Client: My target is a DUF1980 domain-containing protein from Microbacteriaceae, possibly just one domain of it, and the site lies in its loops.

Target sequence: MLPPRTLTQSTVTQRALNSSTVASDAAPDQELLGTSDFSTLGVKDWSQLLAQTTDPTFFTSKSVDITGFVSADPDDPDDVFYVTRFVVTCCAVDAQPVGVPVYQPGWKSTLQTDEWVRVSGPFASNPSAKSRQPLAVMPQGVQQVDQPADPYVY

Starting minibinder, 70 residues: PPLSPEEARRLIRLIKREAKEYLKAYRREIERVGGSNTPEGREILEEMLDMSRYAKGLIDRVEELAAASQ

Predicted complex (target, then binder):
Amino acid sequence: MLPPRTLTQSTVTQRALNSSTVASDAAPDQELLGTSDFSTLGVKDWSQLLAQTTDPTFFTSKSVDITGFVSADPDDPDDVFYVTRFVVTCCAVDAQPVGVPVYQPGWKSTLQTDEWVRVSGPFASNPSAKSRQPLAVMPQGVQQVDQPADPYVY
Amino acid sequence: PPLSPEEARRLIRLIKREAKEYLKAYRREIERVGGSNTPEGREILEEMLDMSRYAKGLIDRVEELAAASQ
């Protein structure tokens, strides 16, 4: 089996977002929870934190600055998108998609799925009534960027 | 040979720990060659994924042996 050269939205649907090797290494990462500089965390780190804690007050004082490709929230594709990366991790058959939800109503008017973006802004309770994500980034900046030289995260 | 659940868990942890060290080395090599979007980086990424699959196969085998030893 040969992995695709560039992973896309269709690959994300096939592999289910944020369903990586959760059962094997889902235990809380005390080092990540103890960090004082959250502005340097990427999509993998934030998706791991969102999986580890349900306390919205932990997130409401935190801002992200993350880069990934756009994938639609299947439950609210018009108002919520994910900033997505593929993670190469031990010990899986294929790279696994992870993502951070962003609330931007009507985002399809300015963005497309599989497009690479840099998103900055704070977390808040997700205003979407349809999305399954209780938290989402409230974007203060969304910038279209080129795909990075290494689109995978390790 | 029969395998207790405790032995299986310990062996799986060891396999994962060793595989993670290999993944770190592959990551450094991909970075050094300019990313996985280059021909050389793509080959290293393929080896990295093959090693990850190999490690999963070892873990599955350990789980099979432990289940057979009940």

How do they meet?

Consultant: Binder helices 1 and 2 face the target loop V88 to A95, and the binder's connecting loop lies near target A149 to Y154. All structures and outcomes here are computed, and none is confirmed by experiment.

Client: What do the binder mutations R42->A and S52->Q do?

Consultant: In helix 2, R42 rests against the like-charged target R5, and S52 hydrogen-bonds to the backbone of target T89 and A92. The pair is expected to hurt. No reliable pose emerges, though glutamine may be too long for those bonds.

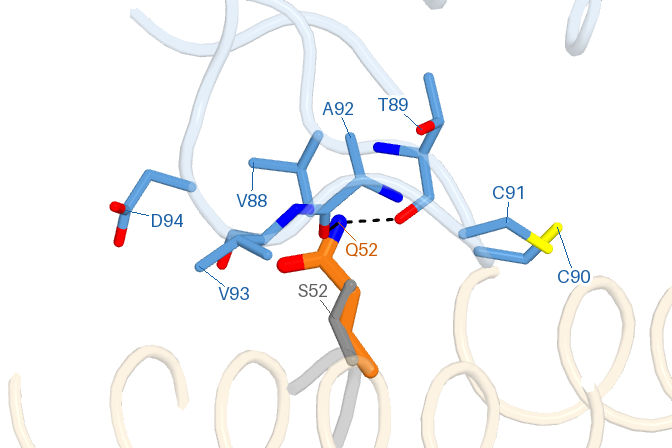
S52->Q beside target T89 to A92, with the old side chain gray, the new one orange and target residues blue. Dashes in these pictures mark polar contacts in a single prediction; only those that persist from model to model count as bonds in the text.

Client: And K56->Y with I59->V?

Consultant: Further along helix 2, K56 lies against target C91, A92 and V93, and I59 against C91. Predicted affinity decreases. The placement is uncertain, so neither mutation can be singled out.

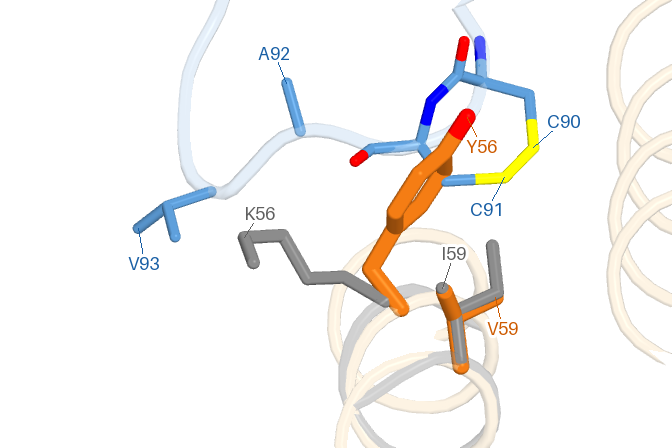
K56->Y and I59->V overlaid on the earlier pose, near target C91 to V93.

Client: What about K20->R and S36->Q?

Consultant: K20, in helix 1, forms a salt bridge with target D25. Loop residue S36 bonds backbone to backbone with target A149 and also hydrogen-bonds to D150. This step is predicted to destabilize the complex severely, leaving no dependable structure to explain why.

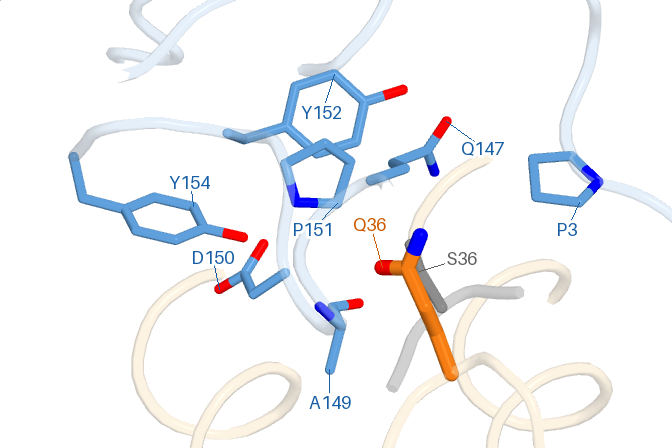
S36->Q near target A149, D150 and P151.

Client: L49->F together with S52->N?

Consultant: L49, in helix 2, sits against target P3 and V88, while S52 holds the T89 and A92 backbone. Predicted affinity increases, making this the working design. F49 also reaches target A95, and N52 adds packing and a backbone hydrogen bond at target C91. The ring may fill the hydrophobic patch better, and the amide plausibly suits exposed backbone, but their shares are unknown.

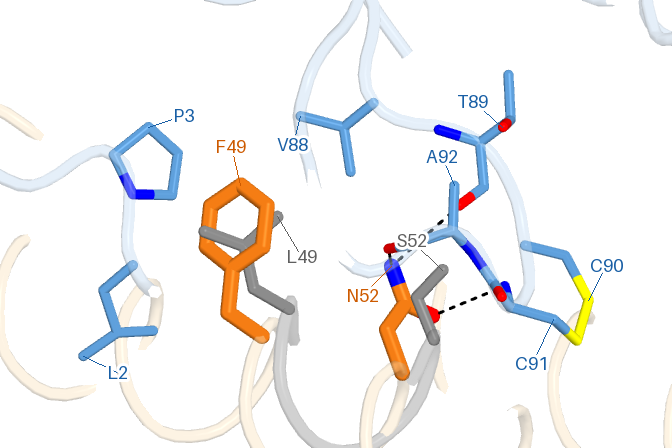
L49->F and S52->N with target P3 and V88 to A92.

Client: From there, K16->L and N52->I?

Consultant: K16, in helix 1, now touches target C90, and N52 bonds to the backbone of T89, C91 and A92. The mutations are expected to hurt badly. The pose is unresolved, but isoleucine's side chain cannot form hydrogen bonds, a likely cost.

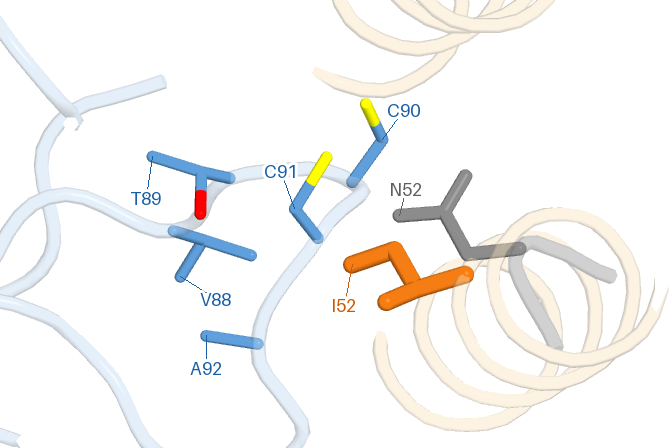
N52->I beside target V88 to A92.

Client: How about L45->I and F49->W?

Consultant: L45, in helix 2, contacts target Y152, and F49 covers P3, V88 and A95. Predicted affinity decreases sharply, with no trustworthy pose. Tryptophan may be too bulky, although the two effects cannot be separated.

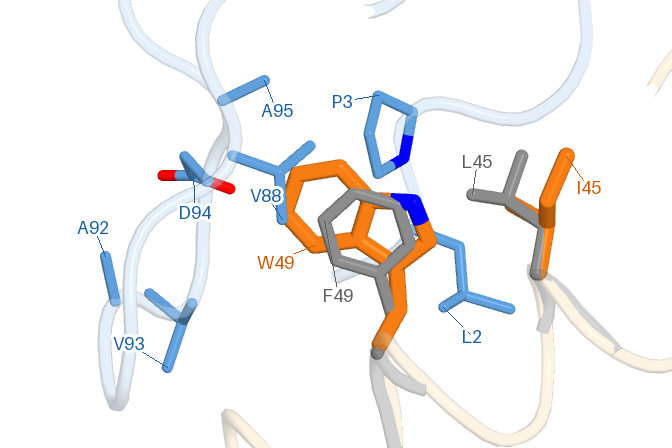
L45->I and F49->W overlaid on the earlier pose, with target P3, V88 and A95.

Client: And E31->R with L45->V?

Consultant: E31, in helix 1, has no lasting target contact, while L45 leans on target Y152. This pair is predicted to stabilize the complex and is carried forward. R31 stays uninvolved and V45 keeps Y152. Binder F49 trades target P3 for Y152, and binder I30 gains D150. Perhaps the smaller valine makes room for the ring, though the charge reversal could also contribute.

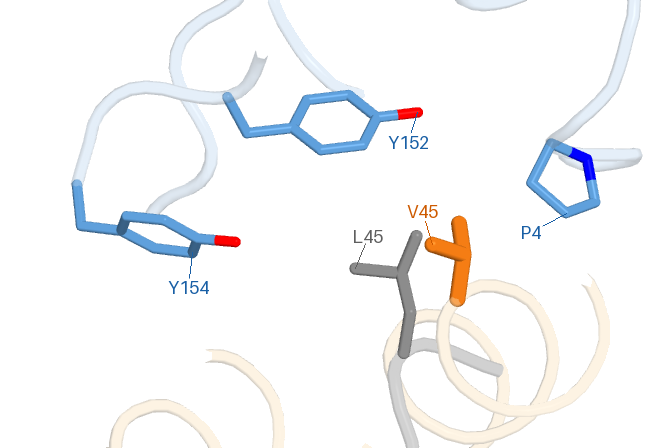
L45->V near target Y152 and Y154.

Client: What does L23->V do alone?

Consultant: L23 extends from helix 1 onto target T89 and C90. Shortening it is expected to hurt. The binder shifts and V23 only grazes target C90 and Y154, suggesting that leucine's reach helps seat the helix.

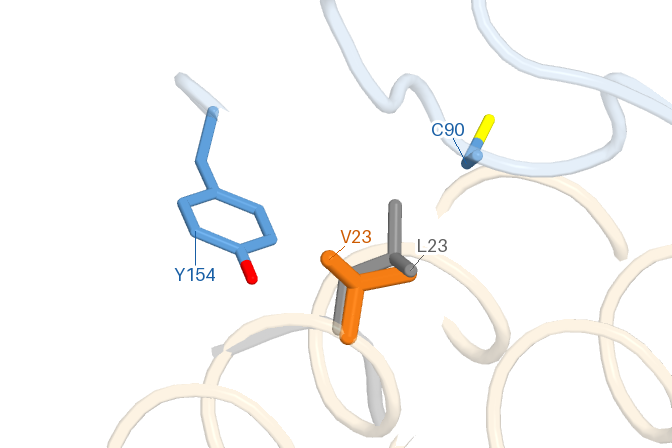
L23->V near target C90 and Y154, with the old binder overlaid on the new pose.

Client: A19->G and K20->R?

Consultant: In helix 1, A19 brushes target C90 and C91, and K20 now rests on C90. Predicted affinity increases, so both join the working design. Each new residue only skims C90. Binder L23 gains target V88, while K16 loses its C90 packing and N52 its C91 hydrogen bond. These contacts do not clearly explain the gain.

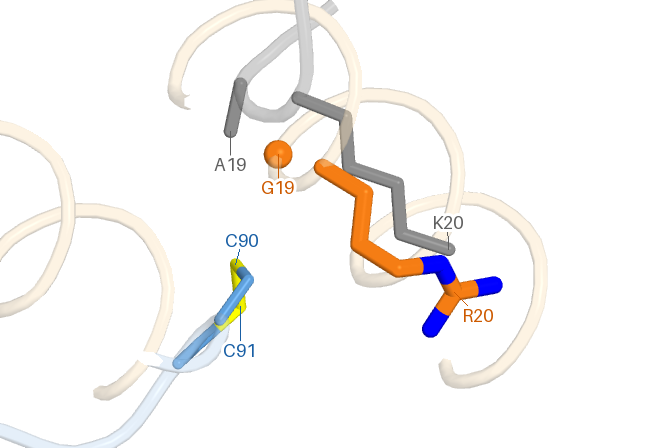
A19->G and K20->R beside target C90 and C91.

Client: What happens with K16->F and F49->N?

Consultant: K16 hardly meets target C90 and C91, whereas F49 lies against V88, D94, A95 and Y152. The step is predicted to destabilize the complex greatly. No pose is credible, but a small polar residue probably covers that largely hydrophobic patch poorly.

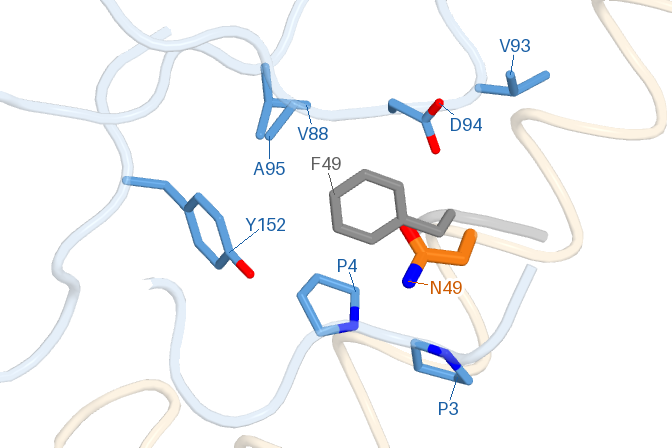
F49->N overlaid on the earlier pose, among target V88, D94, A95 and Y152.

Client: And G35->M with F49->I?

Consultant: Loop residue G35 grazes target A149, and F49 fills the same patch. Again predicted affinity decreases steeply, without a settled pose. Hydrophobicity alone may be insufficient at 49, or the loop may need glycine's flexibility.

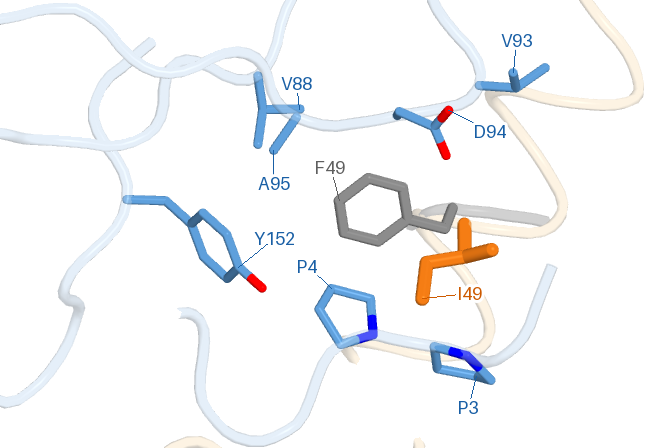
F49->I overlaid on the earlier pose, near target V88, A95 and Y152.

Client: S36->V by itself?

Consultant: S36 makes its backbone hydrogen bond with target A149. The mutation is expected to help, and it is kept. V36 preserves that bond and packs against target P151, while binder M48 gains Y152. A compact branched side chain seems to suit the proline ring.

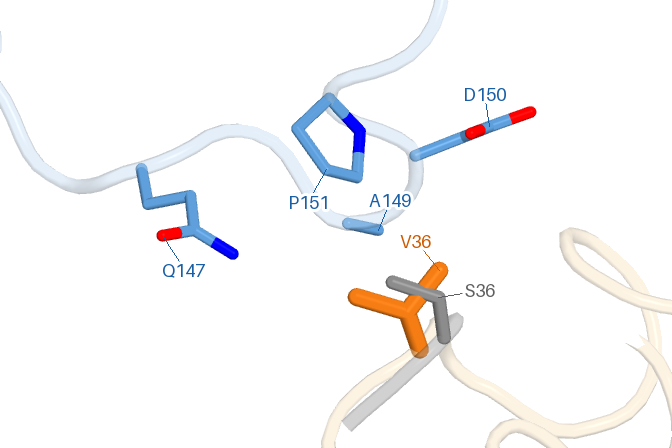
S36->V with target A149, D150 and P151.

Client: What about K56->R?

Consultant: K56 lies against target V93. Predicted affinity is essentially unchanged, so lysine stays. Arginine keeps that contact, presumably through its similar aliphatic stem, although binder M48 loses target Y152.

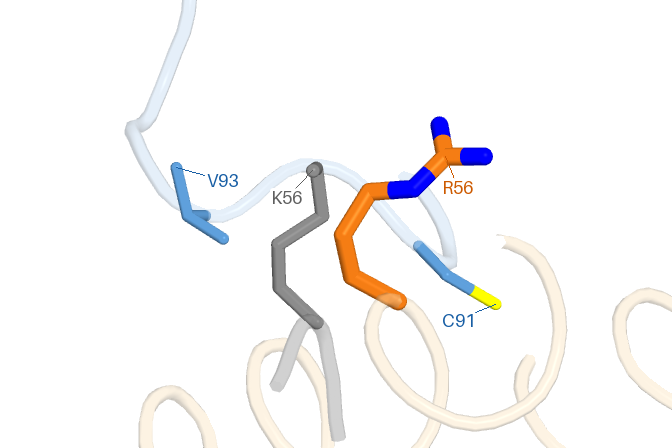
K56->R beside target C91 and V93.

Client: V36->M with K56->Y?

Consultant: V36 engages target A149 and P151, and K56 touches V93. Together the mutations are predicted to destabilize the complex. Both new residues retain those partners, but binder M48 loses Y152 and N52 loses its packing on C91 and A92. The larger side chains may disturb their neighbors' fit.

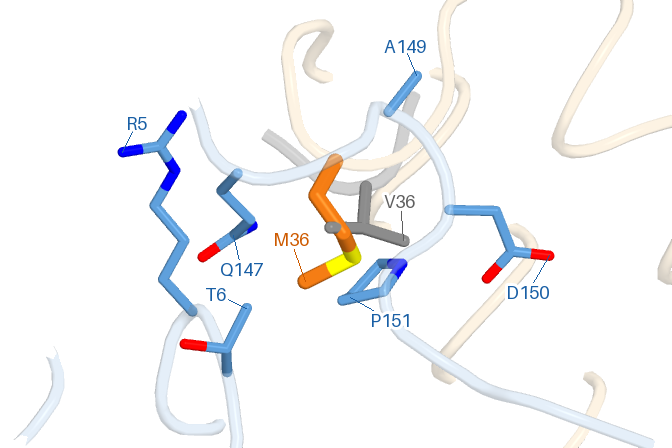
V36->M near target A149, D150 and P151.

Client: And K16->D with F49->M?

Consultant: K16 is marginal at target C90 and C91, while F49 spans V88, A95 and Y152. This step is expected to hurt considerably. D16 remains marginal, and M49 keeps only V88. Binder N52 swaps its backbone bond from target A92 to C91. Losing the ring's broad coverage is a plausible cause, though the new charge may matter.

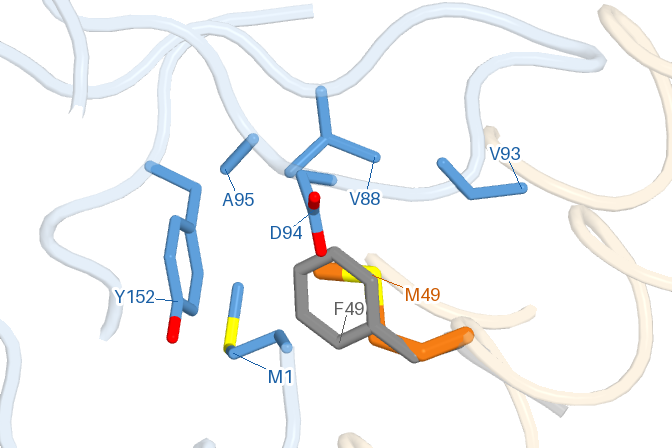
F49->M among target V88, A95 and Y152.

Client: I30->K and M51->R?

Consultant: I30, in helix 1, rests on target D150, and M51, in helix 2, brushes C90. There is a large decrease in predicted affinity. K30 forms a salt bridge with D150, and R51 finds no steady partner. The binder moves, with V36 losing target A149 and P151, and V45 losing Y152. The new contacts apparently cannot repay those losses.

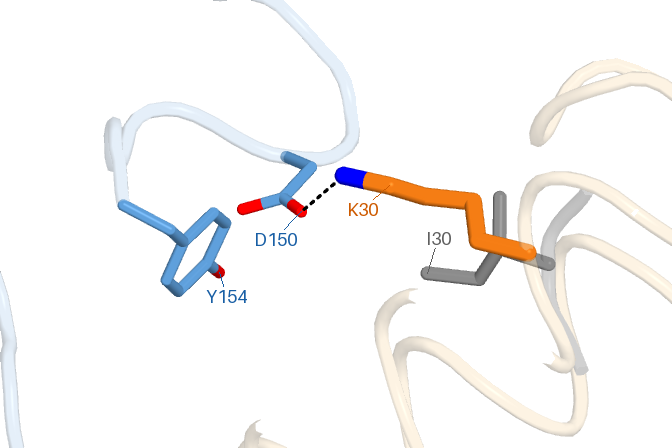
I30->K near target D150 and Y154, with the old binder overlaid on the new pose.

Client: What of V36->T and R42->A?

Consultant: V36 holds target A149 and P151, while R42 now has no persistent contact. The pair is expected to make little difference and is not adopted. T36 keeps both partners, bonds further to the A149 backbone and touches D150 and Y152. A42 meets target R5, but binder M48 loses Y152. Threonine's valine-like shape may explain the tolerance.

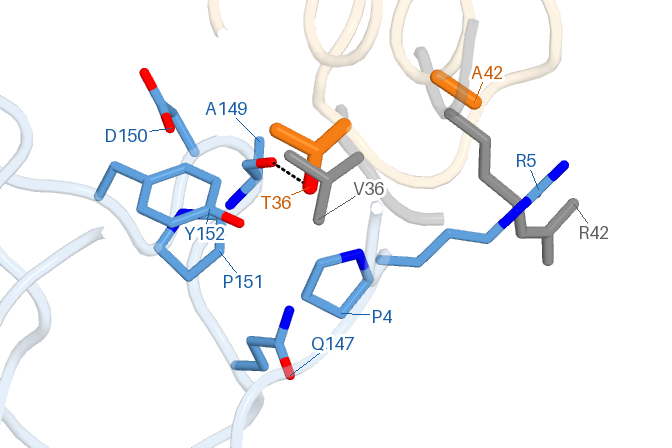
V36->T and R42->A with target R5 and A149 to Y152.

Client: Which design comes out best?

Consultant: The working design, carrying A19->G, K20->R, E31->R, S36->V, L45->V, L49->F and S52->N. Its predicted affinity is far above the start's, and its interface is modelled with confidence.

Final sequence: PPLSPEEARRLIRLIKREGREYLKAYRREIRRVGGVNTPEGREIVEEMFDMNRYAKGLIDRVEELAAASQ

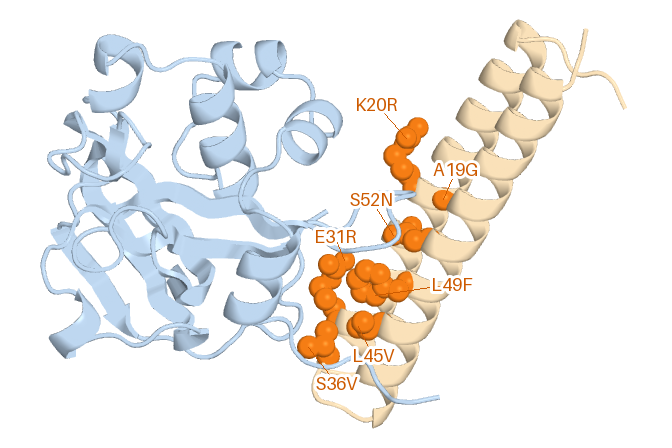
The final complex, target pale blue and binder pale orange, with side chains that differ from the start as orange spheres.

Client: So what does this target want from a binder?

Consultant: The predictions favor hydrophobic packing around backbone hydrogen bonds. Binder F49 lays an aromatic ring across target V88, A95 and Y152, flanked by V45 and M48. N52 offers a short amide to the backbone of target T89 and A92, and L23 needs its reach to V88 through C90. In the binder loop, a compact branched residue at 36 meets target P151 while its backbone bonds to A149. Lysine or arginine serves at 56 against target V93, and binder A55 and I59 cover C91.

The predictions disfavor shortening L23. They also argue against replacing F49, putting glutamine or isoleucine at 52, lengthening residue 36, or gaining a salt bridge at the loop's expense, although those warnings all rest on paired mutations.